Editing a minibinder against a DUF3836 protein

The target was a DUF3836 domain-containing protein from Bacteroidota.

Target sequence: MRVSIIIALLSIIYVQTASAQKVYSTDRQYQADVKVFVVDHEYQADLIVYKTDKDYRAKKSENKGIWFFTTKEYQADKKVFFVDHEYQADLKVYFTDKEYRAGWKKNDKKPLMY

Starting binder: QSSYSSAQYSVLLAIYEQLKEKKPEGKFSKNMINTLKSWAKRYKKDKKISKIIKKLLKLVEKKQ

Here is the predicted structure of the unmutated complex.
């Protein structure tokens, strides 16, 4: 009985790890699905993003603010163009080094990354 | 406390590696160059971020 409870708890923890979306940074605005402005504070953001370096996390895409940057455009789930002014952007993003902070702050903008 | 700068550096490094692999047929766009220049001004007091932005600008200008 106790072993089964431990296995169940480990399985729950393992299943809760979010899969990354594959993102490509375009050098052309017309190629992008989303125009992104990088903000310097979490309170300014529509989406808090954690960048993962682990490509195996990107096998299944989940729209939860975990991004894996691809090296090739054709590999990406979403293509982004980084803009130099907030008024040009569709989406404001804060990059965090803490995965547990990642997530949508403006749920009405979530479809931008479907 | 390590604020956003570590995460931003990691993102900029990924962009740099992506651009190194890309063989552009022509010039990089003015909009991309303007964004890199804007980031250079915005983060000029952060040594690590400024260094990677300078690498990005050198790469983009070299391929012009």
């Amino acid at each position: 009985m106790r072993v089964s409870i431990i296995i169940a708890l480990l399985s729950i923890i393992y299943v809760q790890t979010a899969s990354a979306q594959k993102v490509y940074s375009t050098d052309r605005q017309y190629q992008a699905d989303v125009k992104v402005f990088v903000v310097d504070h979490e309170y300014q953001a529509d989406l808090i993003v954690y960048k993962t370096d682990k490509d195996y996390r990107a096998k299944k895409s989940e729209n939860k603010g975990i991004w894996f940057f691809t090296t090739k455009e054709y590999q990406a789930d979403k293509k982004v163009f980084f803009v130099d002014h907030e008024y040009q952007a569709d989406l404001k993003v804060y990059f965090t080094d803490k995965e547990y902070r990642a997530g949508w702050k403006k749920n009405d903008k979530k479809p931008l990354m479907y | 406390q390590s604020s956003y700068s570590s995460a931003q550096y990691s993102v900029l490094l990924a962009i740099y590696e992506q651009l190194k692999e890309k063989k552009p047929e022509g010039k990089f766009s003015k909009n991309m160059i303007n964004t890199l220049k804007s980031w250079a001004k915005r983060y000029k007091k952060d040594k690590k971020i400024s260094k990677i932005i300078k690498k990005l600008l050198k790469l983009v200008e070299k391929k012009q």

Every structure and outcome below was computed, and none was measured.

When S2Y+V11F+N31I was introduced into the starting design, predicted binding declined sharply, and the binder could no longer be placed reliably. Its Val11, on the first helix, had nestled against the target's Lys51, Phe69 and Phe95, its loop residue Asn31 had rested on target Phe81, and Ser2 had no lasting contact. Phenylalanine may have been too large for the valine's site, but the three edits could not be separated.

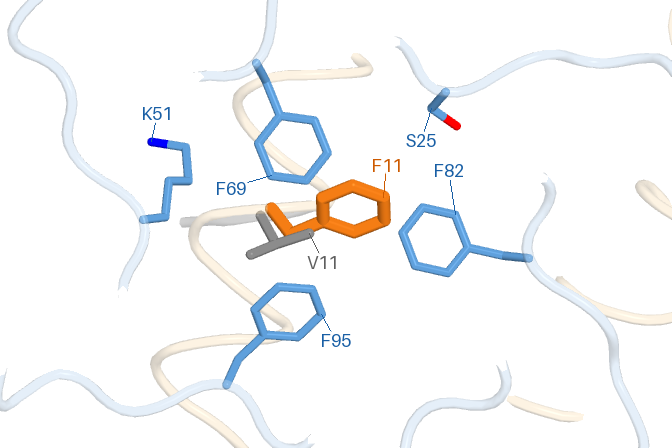
V11F overlaid on the earlier pose, with the old side chain gray, the new one orange, and target residues including Lys51, Phe69 and Phe95 blue. In every panel, a dashed line is a polar contact in that particular model; the description keeps to bonds found in a majority of the models.

For F28L+N31D, the call was that predicted binding went up. In the binder's loop, Leu28 only grazed target Asp27, where phenylalanine had packed. Asp31 stayed against target Phe81 and added a hydrogen bond to the backbone of Gln29, a job that suits a carboxylate. Elsewhere, binder Gln8 gained contacts with target Val38 and Asp40, while binder Thr35 lost a hydrogen bond. Neither edit could be credited alone, and both were carried forward.

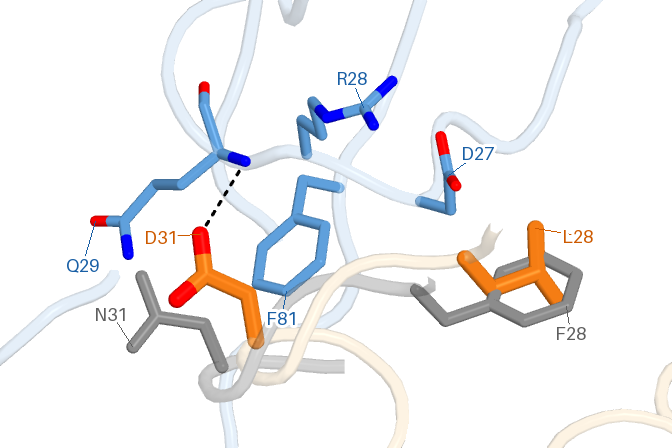
F28L+N31D beside target Asp27, Arg28, Gln29 and Phe81.

Once the best design so far underwent R42K, its complex was expected to form less readily. On the binder's second helix, lysine kept arginine's salt bridge to target Asp40 and hydrogen bond to the Val38 backbone, but lost the packing against Phe37. Binder Tyr4 and Gln8 also let go of Asp40. Arginine's broad, flat tip apparently supplied something beyond charge.

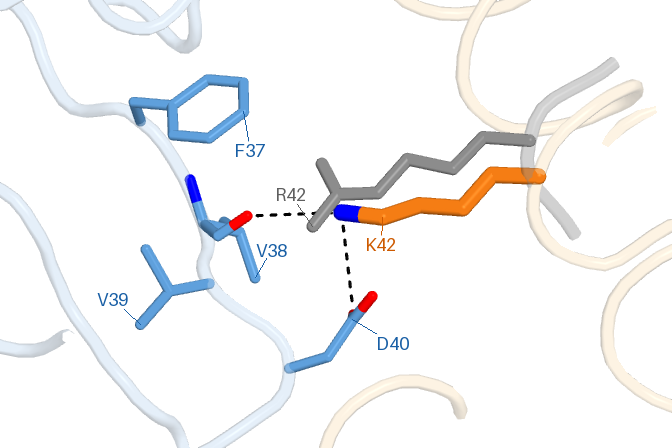
R42K beside target Phe37, Val38 and Asp40.

Checked in silico, Q8H looked like a large downgrade. Histidine on the first helix still touched target Val38 but lacked glutamine's hydrogen bond to Asp40, and binder Val11 slipped off target Lys51. The rigid ring probably could not put a donor where the flexible amide had.

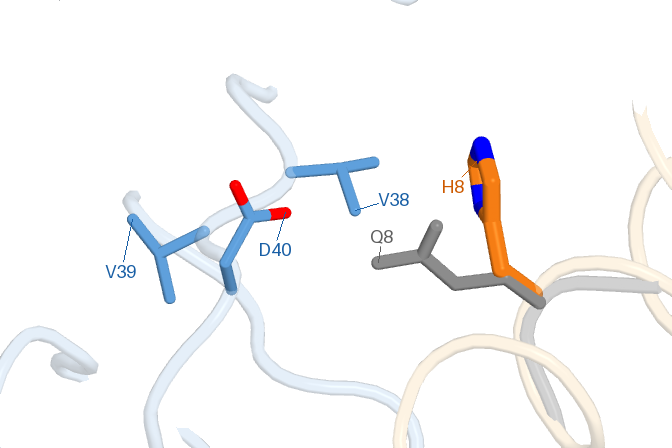
Q8H beside target Val38, Val39 and Asp40.

The predicted outcome of K27W+M32N+R42V was a large loss of affinity, with no dependable bound structure. Binder Lys27 had bonded through its backbone to target Arg28, and binder Met32 had lain against target Asp27. Valine at 42 could not reproduce arginine's salt bridge to target Asp40, a plausible cost, though any of the edits may have contributed.

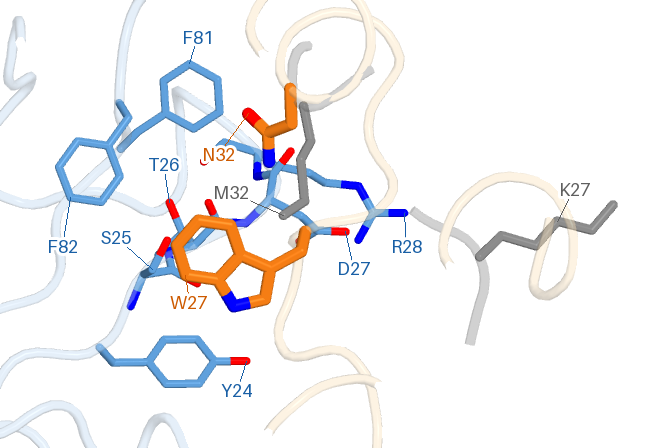
K27W+M32N overlaid on the earlier pose, near target Asp27, Arg28 and Phe81.

With S3G+N34G+K63S, the binder's modelled hold on the target tightened. Binder positions 3 and 34 only brushed the target before and after, and 63, on the third helix, made no lasting contact, so their own contacts did not explain the gain. Elsewhere, binder Gln18 bonded to the target's Thr70 backbone and binder Leu19 and Lys22 settled against target Asp27, while Gln8 and Ala14 of the binder lost some packing. This became the best design so far.

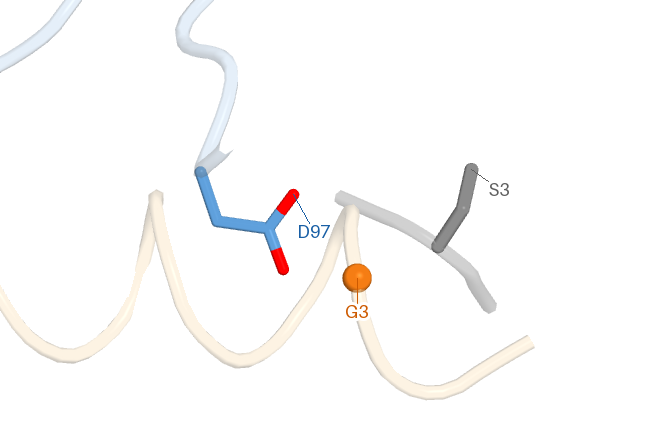
S3G near target Asp97, with the old binder overlaid on the new pose.

When I15E+K22D+E25M was introduced, predicted binding fell steeply and the binder's placement became uncertain. Along its first helix, Ile15 had packed against target Phe82, Lys22 had paired with target Asp27, and Glu25 with target Lys72. The edits put a charge by an aromatic ring, set one acid facing another and removed a salt bridge, any of which could have hurt.

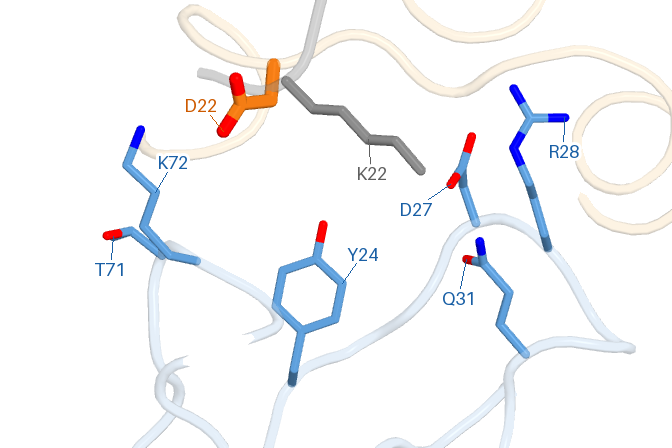
K22D overlaid on the earlier pose, near target Asp27, Arg28 and Lys72.

The call for D31I+R42K was that predicted binding went far down. No convincing complex emerged. Isoleucine could not make binder Asp31's side-chain hydrogen bond to the target's Gln29 backbone. Since R42K alone had done less harm in an earlier design, the loop edit probably added to the damage.

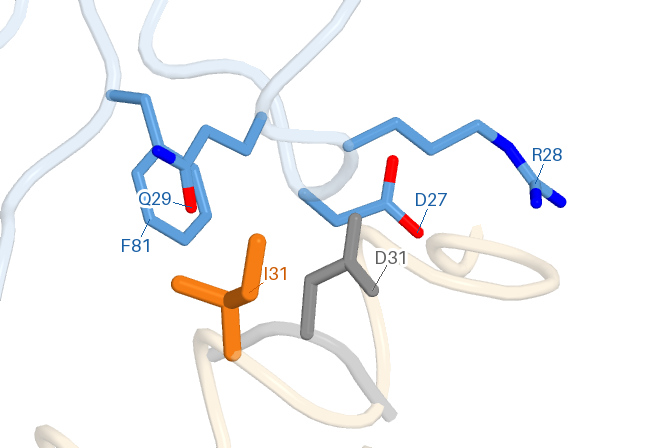
D31I overlaid on the earlier pose, near target Arg28, Gln29 and Phe81.

After the binder underwent D31Y, its complex was predicted to form far less readily, and no reliable arrangement was found. The small aspartate had fitted against target Arg28 and Phe81 while bonding to the Gln29 backbone. Tyrosine can stack with arginine and phenylalanine, but this site seemed to prefer a compact hydrogen-bond acceptor.

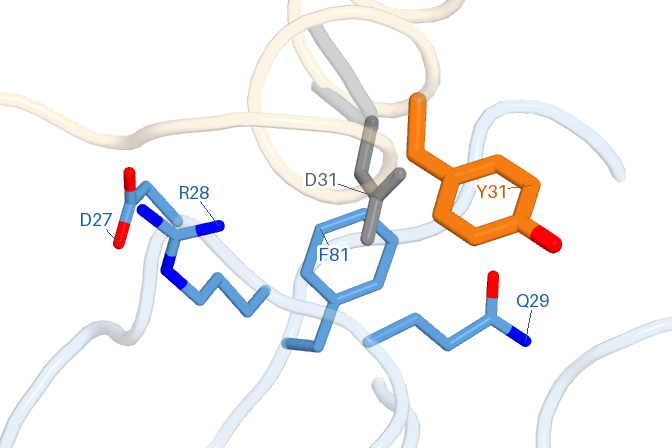
D31Y overlaid on the earlier pose, near target Arg28, Gln29 and Phe81.

In silico, V11I looked like a major downgrade. Isoleucine is only one carbon larger than valine, yet the binder lost its well-defined position. The space among target Lys51, Phe69 and Phe95 was probably sensitive to shape, so greasiness alone was not enough.

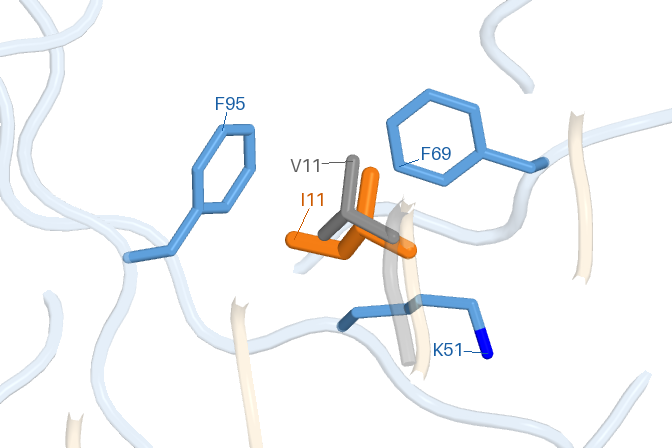
V11I overlaid on the earlier pose, among target Lys51, Phe69 and Phe95.

For Y4R, the prediction was a gain of affinity. Near the start of the first helix, arginine preserved tyrosine's packing against target Asp40 and Tyr94 and added a salt bridge to Asp40. Binder Glu21 also came to rest against target Lys72. Arginine's long stem likely stood in for the ring while its charge complemented the acid. The edit was kept in the best design so far.

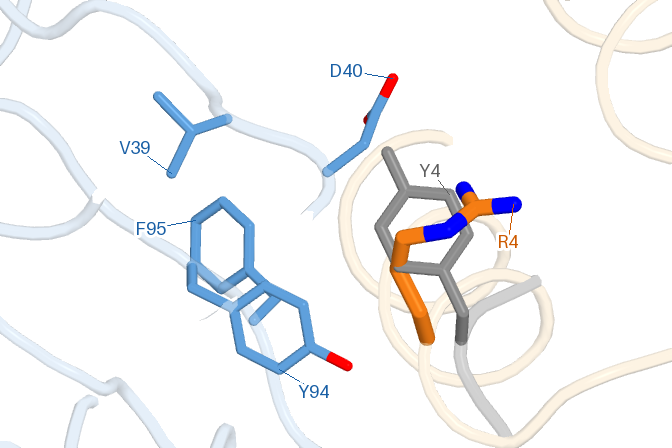
Y4R beside target Asp40 and Tyr94.

With Q8I+V11L+A14G, the computed hold loosened greatly. On the first helix, Ile8 touched target Phe95 but gave up the hydrogen bond to Asp40. Leu11 traded target Lys51 for Phe82, and Gly14 lost alanine's contact with target Phe69. Binder Glu21 also parted from target Thr71 and Lys72. The new hydrophobic contacts apparently did not repay these losses, though no single edit could be blamed.

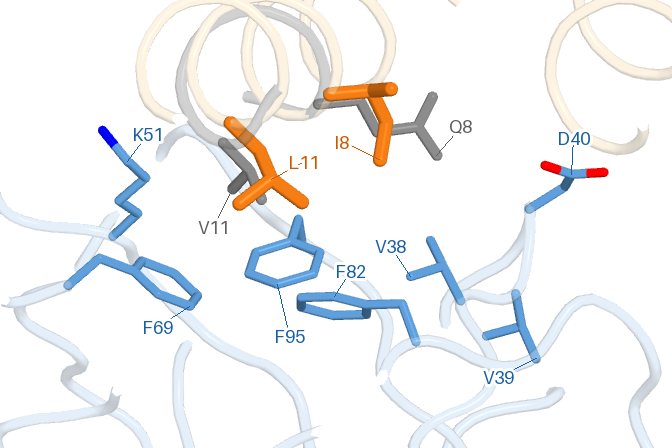
Q8I+V11L near target Asp40, Lys51, Phe69, Phe82 and Phe95.

When L19A was introduced, predicted binding declined. Leu19, on the first helix, had only skimmed target Asp27, and alanine made no lasting contact. Binder Gln8, Val11 and Met32 lost contacts with target Asp40, Lys51 and Phe81 respectively, although binder Trp39 gained one with target Val38. The leucine may have helped hold other interface residues in position.

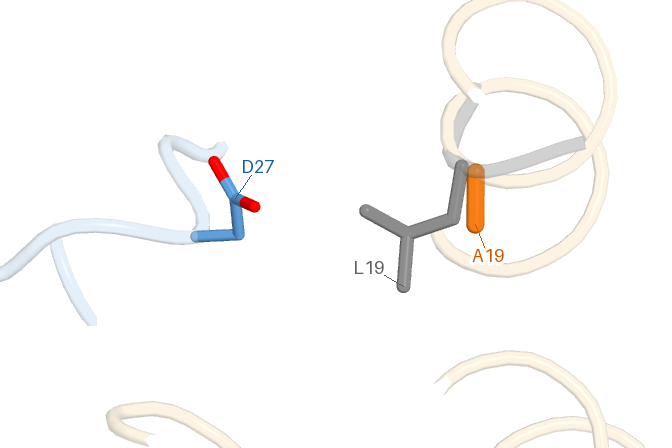
L19A beside target Asp27.

For R4Y+T35I, the call was that predicted binding dropped a long way, leaving no trustworthy complex. Binder Thr35, on the second helix, had packed along target Phe82, Val83 and Asp84 and hydrogen-bonded to the backbone there. Because R4Y merely restored a residue from a design that docked well, the collapse pointed to T35I. Isoleucine branches like threonine but is larger and lacks the hydroxyl.

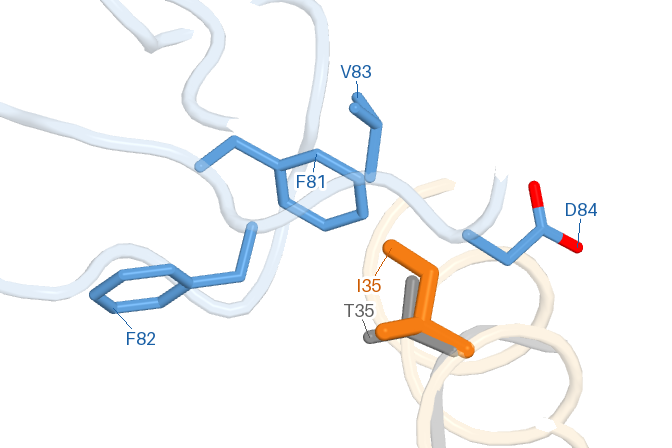
T35I overlaid on the earlier pose, near target Phe82, Val83 and Asp84.

Once the binder underwent I15Y+T35R, the complex was expected to form much less readily, and its geometry was unresolved. Binder Ile15 and Thr35 had both leaned on target Phe82. Two bigger side chains may have crowded that ring while sacrificing threonine's bonds to the target backbone, but their shares were unknown.

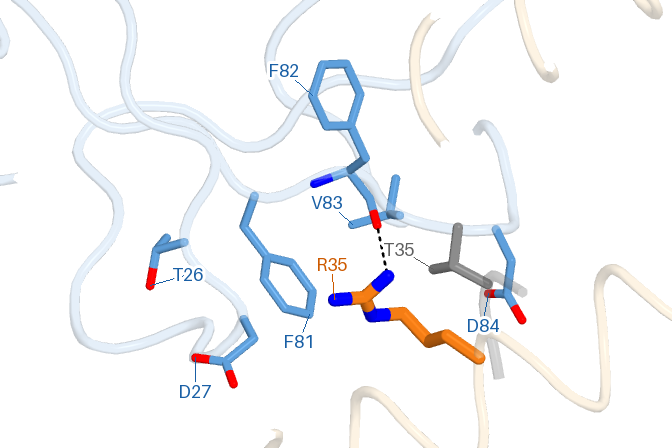
T35R near target Asp27, Phe81, Phe82 and Asp84.

Checked computationally, K22Y+D31S looked like a severe downgrade, with no clear docking position. Tyrosine removed the charge that had paired binder Lys22 with target Asp27. Serine in the loop may have been too short to reach the target's Gln29 backbone as aspartate had. Either loss could have mattered.

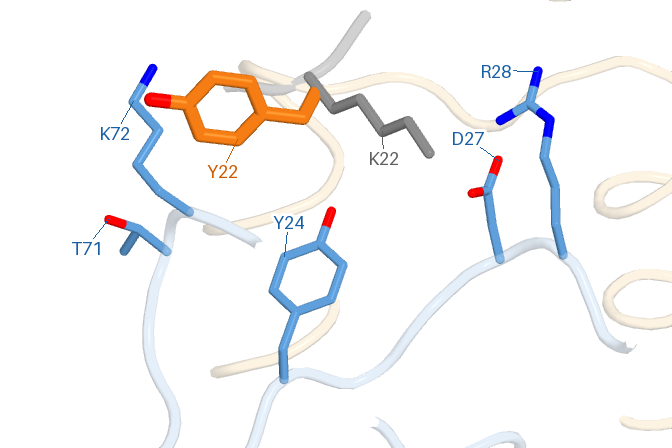
K22Y overlaid on the earlier pose, near target Tyr24, Asp27 and Arg28.

The predicted result of L28E+Y43W was a loss of affinity. The binder sat differently, with its loop residue Glu28 forming salt bridges to target Arg57 and Lys72 but lying near the like-charged Asp55. On the second helix, Trp43 made no stable contact, whereas tyrosine had packed against and hydrogen-bonded to target Asp40. The new salt bridges seemingly did not make up for leaving the old arrangement.

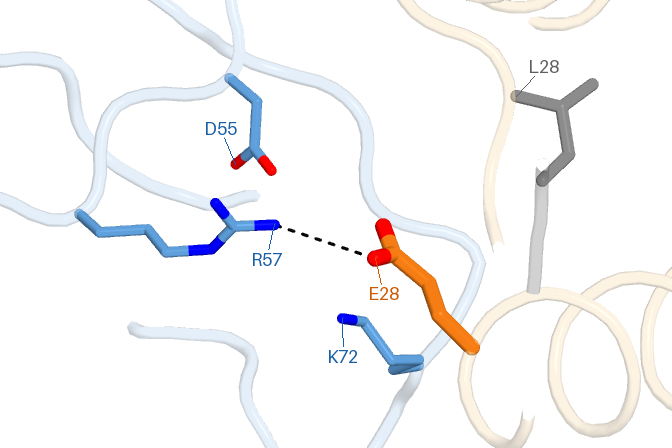
L28E near target Asp55, Arg57 and Lys72, with the old binder overlaid on the new pose.

With K22V, the modelled hold loosened drastically, and the binder had no assured place on the target. Its Lys22 had lain against target Asp27 and formed a salt bridge with it, despite the nearby positive charge of Arg28. Valine has neither the reach nor the charge, and it suits helices poorly. Together with the designs carrying aspartate or tyrosine here, this suggested a need for a long, positive side chain.

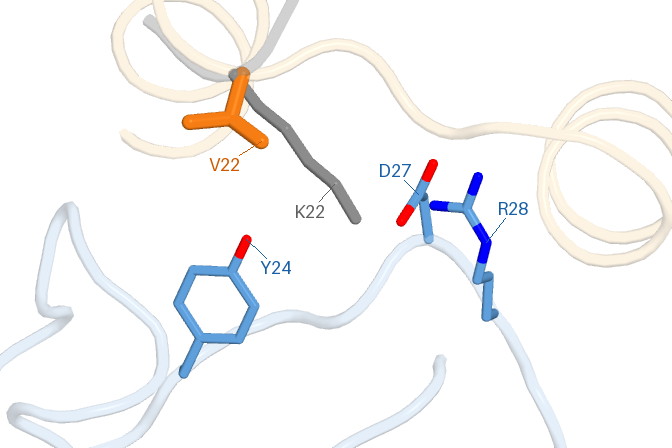
K22V overlaid on the earlier pose, near target Tyr24, Asp27 and Arg28.

The best design overall carried S3G+Y4R+F28L+N31D+N34G+K63S. It was predicted to bind far better than the start, with a confidently modelled interface.

Final sequence: QSGRSSAQYSVLLAIYEQLKEKKPEGKLSKDMIGTLKSWAKRYKKDKKISKIIKKLLKLVEKSQ

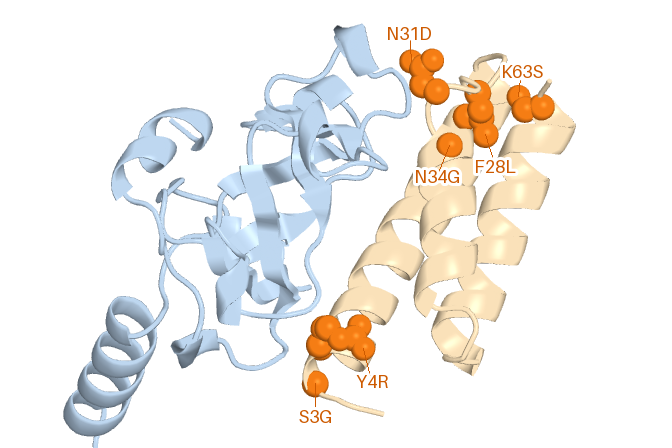
The final complex, with the target pale blue, the binder pale orange, and side chains that differ from the start as orange spheres.

The predictions favored a binder that met two target acids with positive charges and hydrogen-bond donors. Target Asp40 took salt bridges from binder Arg4 and Arg42 and hydrogen bonds from Gln8 and Tyr43, while target Asp27 paired with binder Lys22. Between them lay a closely fitted hydrophobic patch, with binder Val11 and Ala14 on target Phe69, Val11 also on target Phe95, and binder Ile15 and Trp39 on target Phe82. Exposed target backbone was best served by small polar side chains, with binder Asp31 at target Gln29 and binder Thr35 at target Phe82 and Asp84.

The predictions argued against extra bulk at binder positions 11, 31 and 35, and against exchanging hydrogen bonds or salt bridges for hydrophobic contacts. They also favored keeping Leu19, although it hardly met the target. Even mild-looking swaps called for caution, since arginine did better than lysine at 42, glutamine far better than histidine at 8, and valine far better than isoleucine at 11.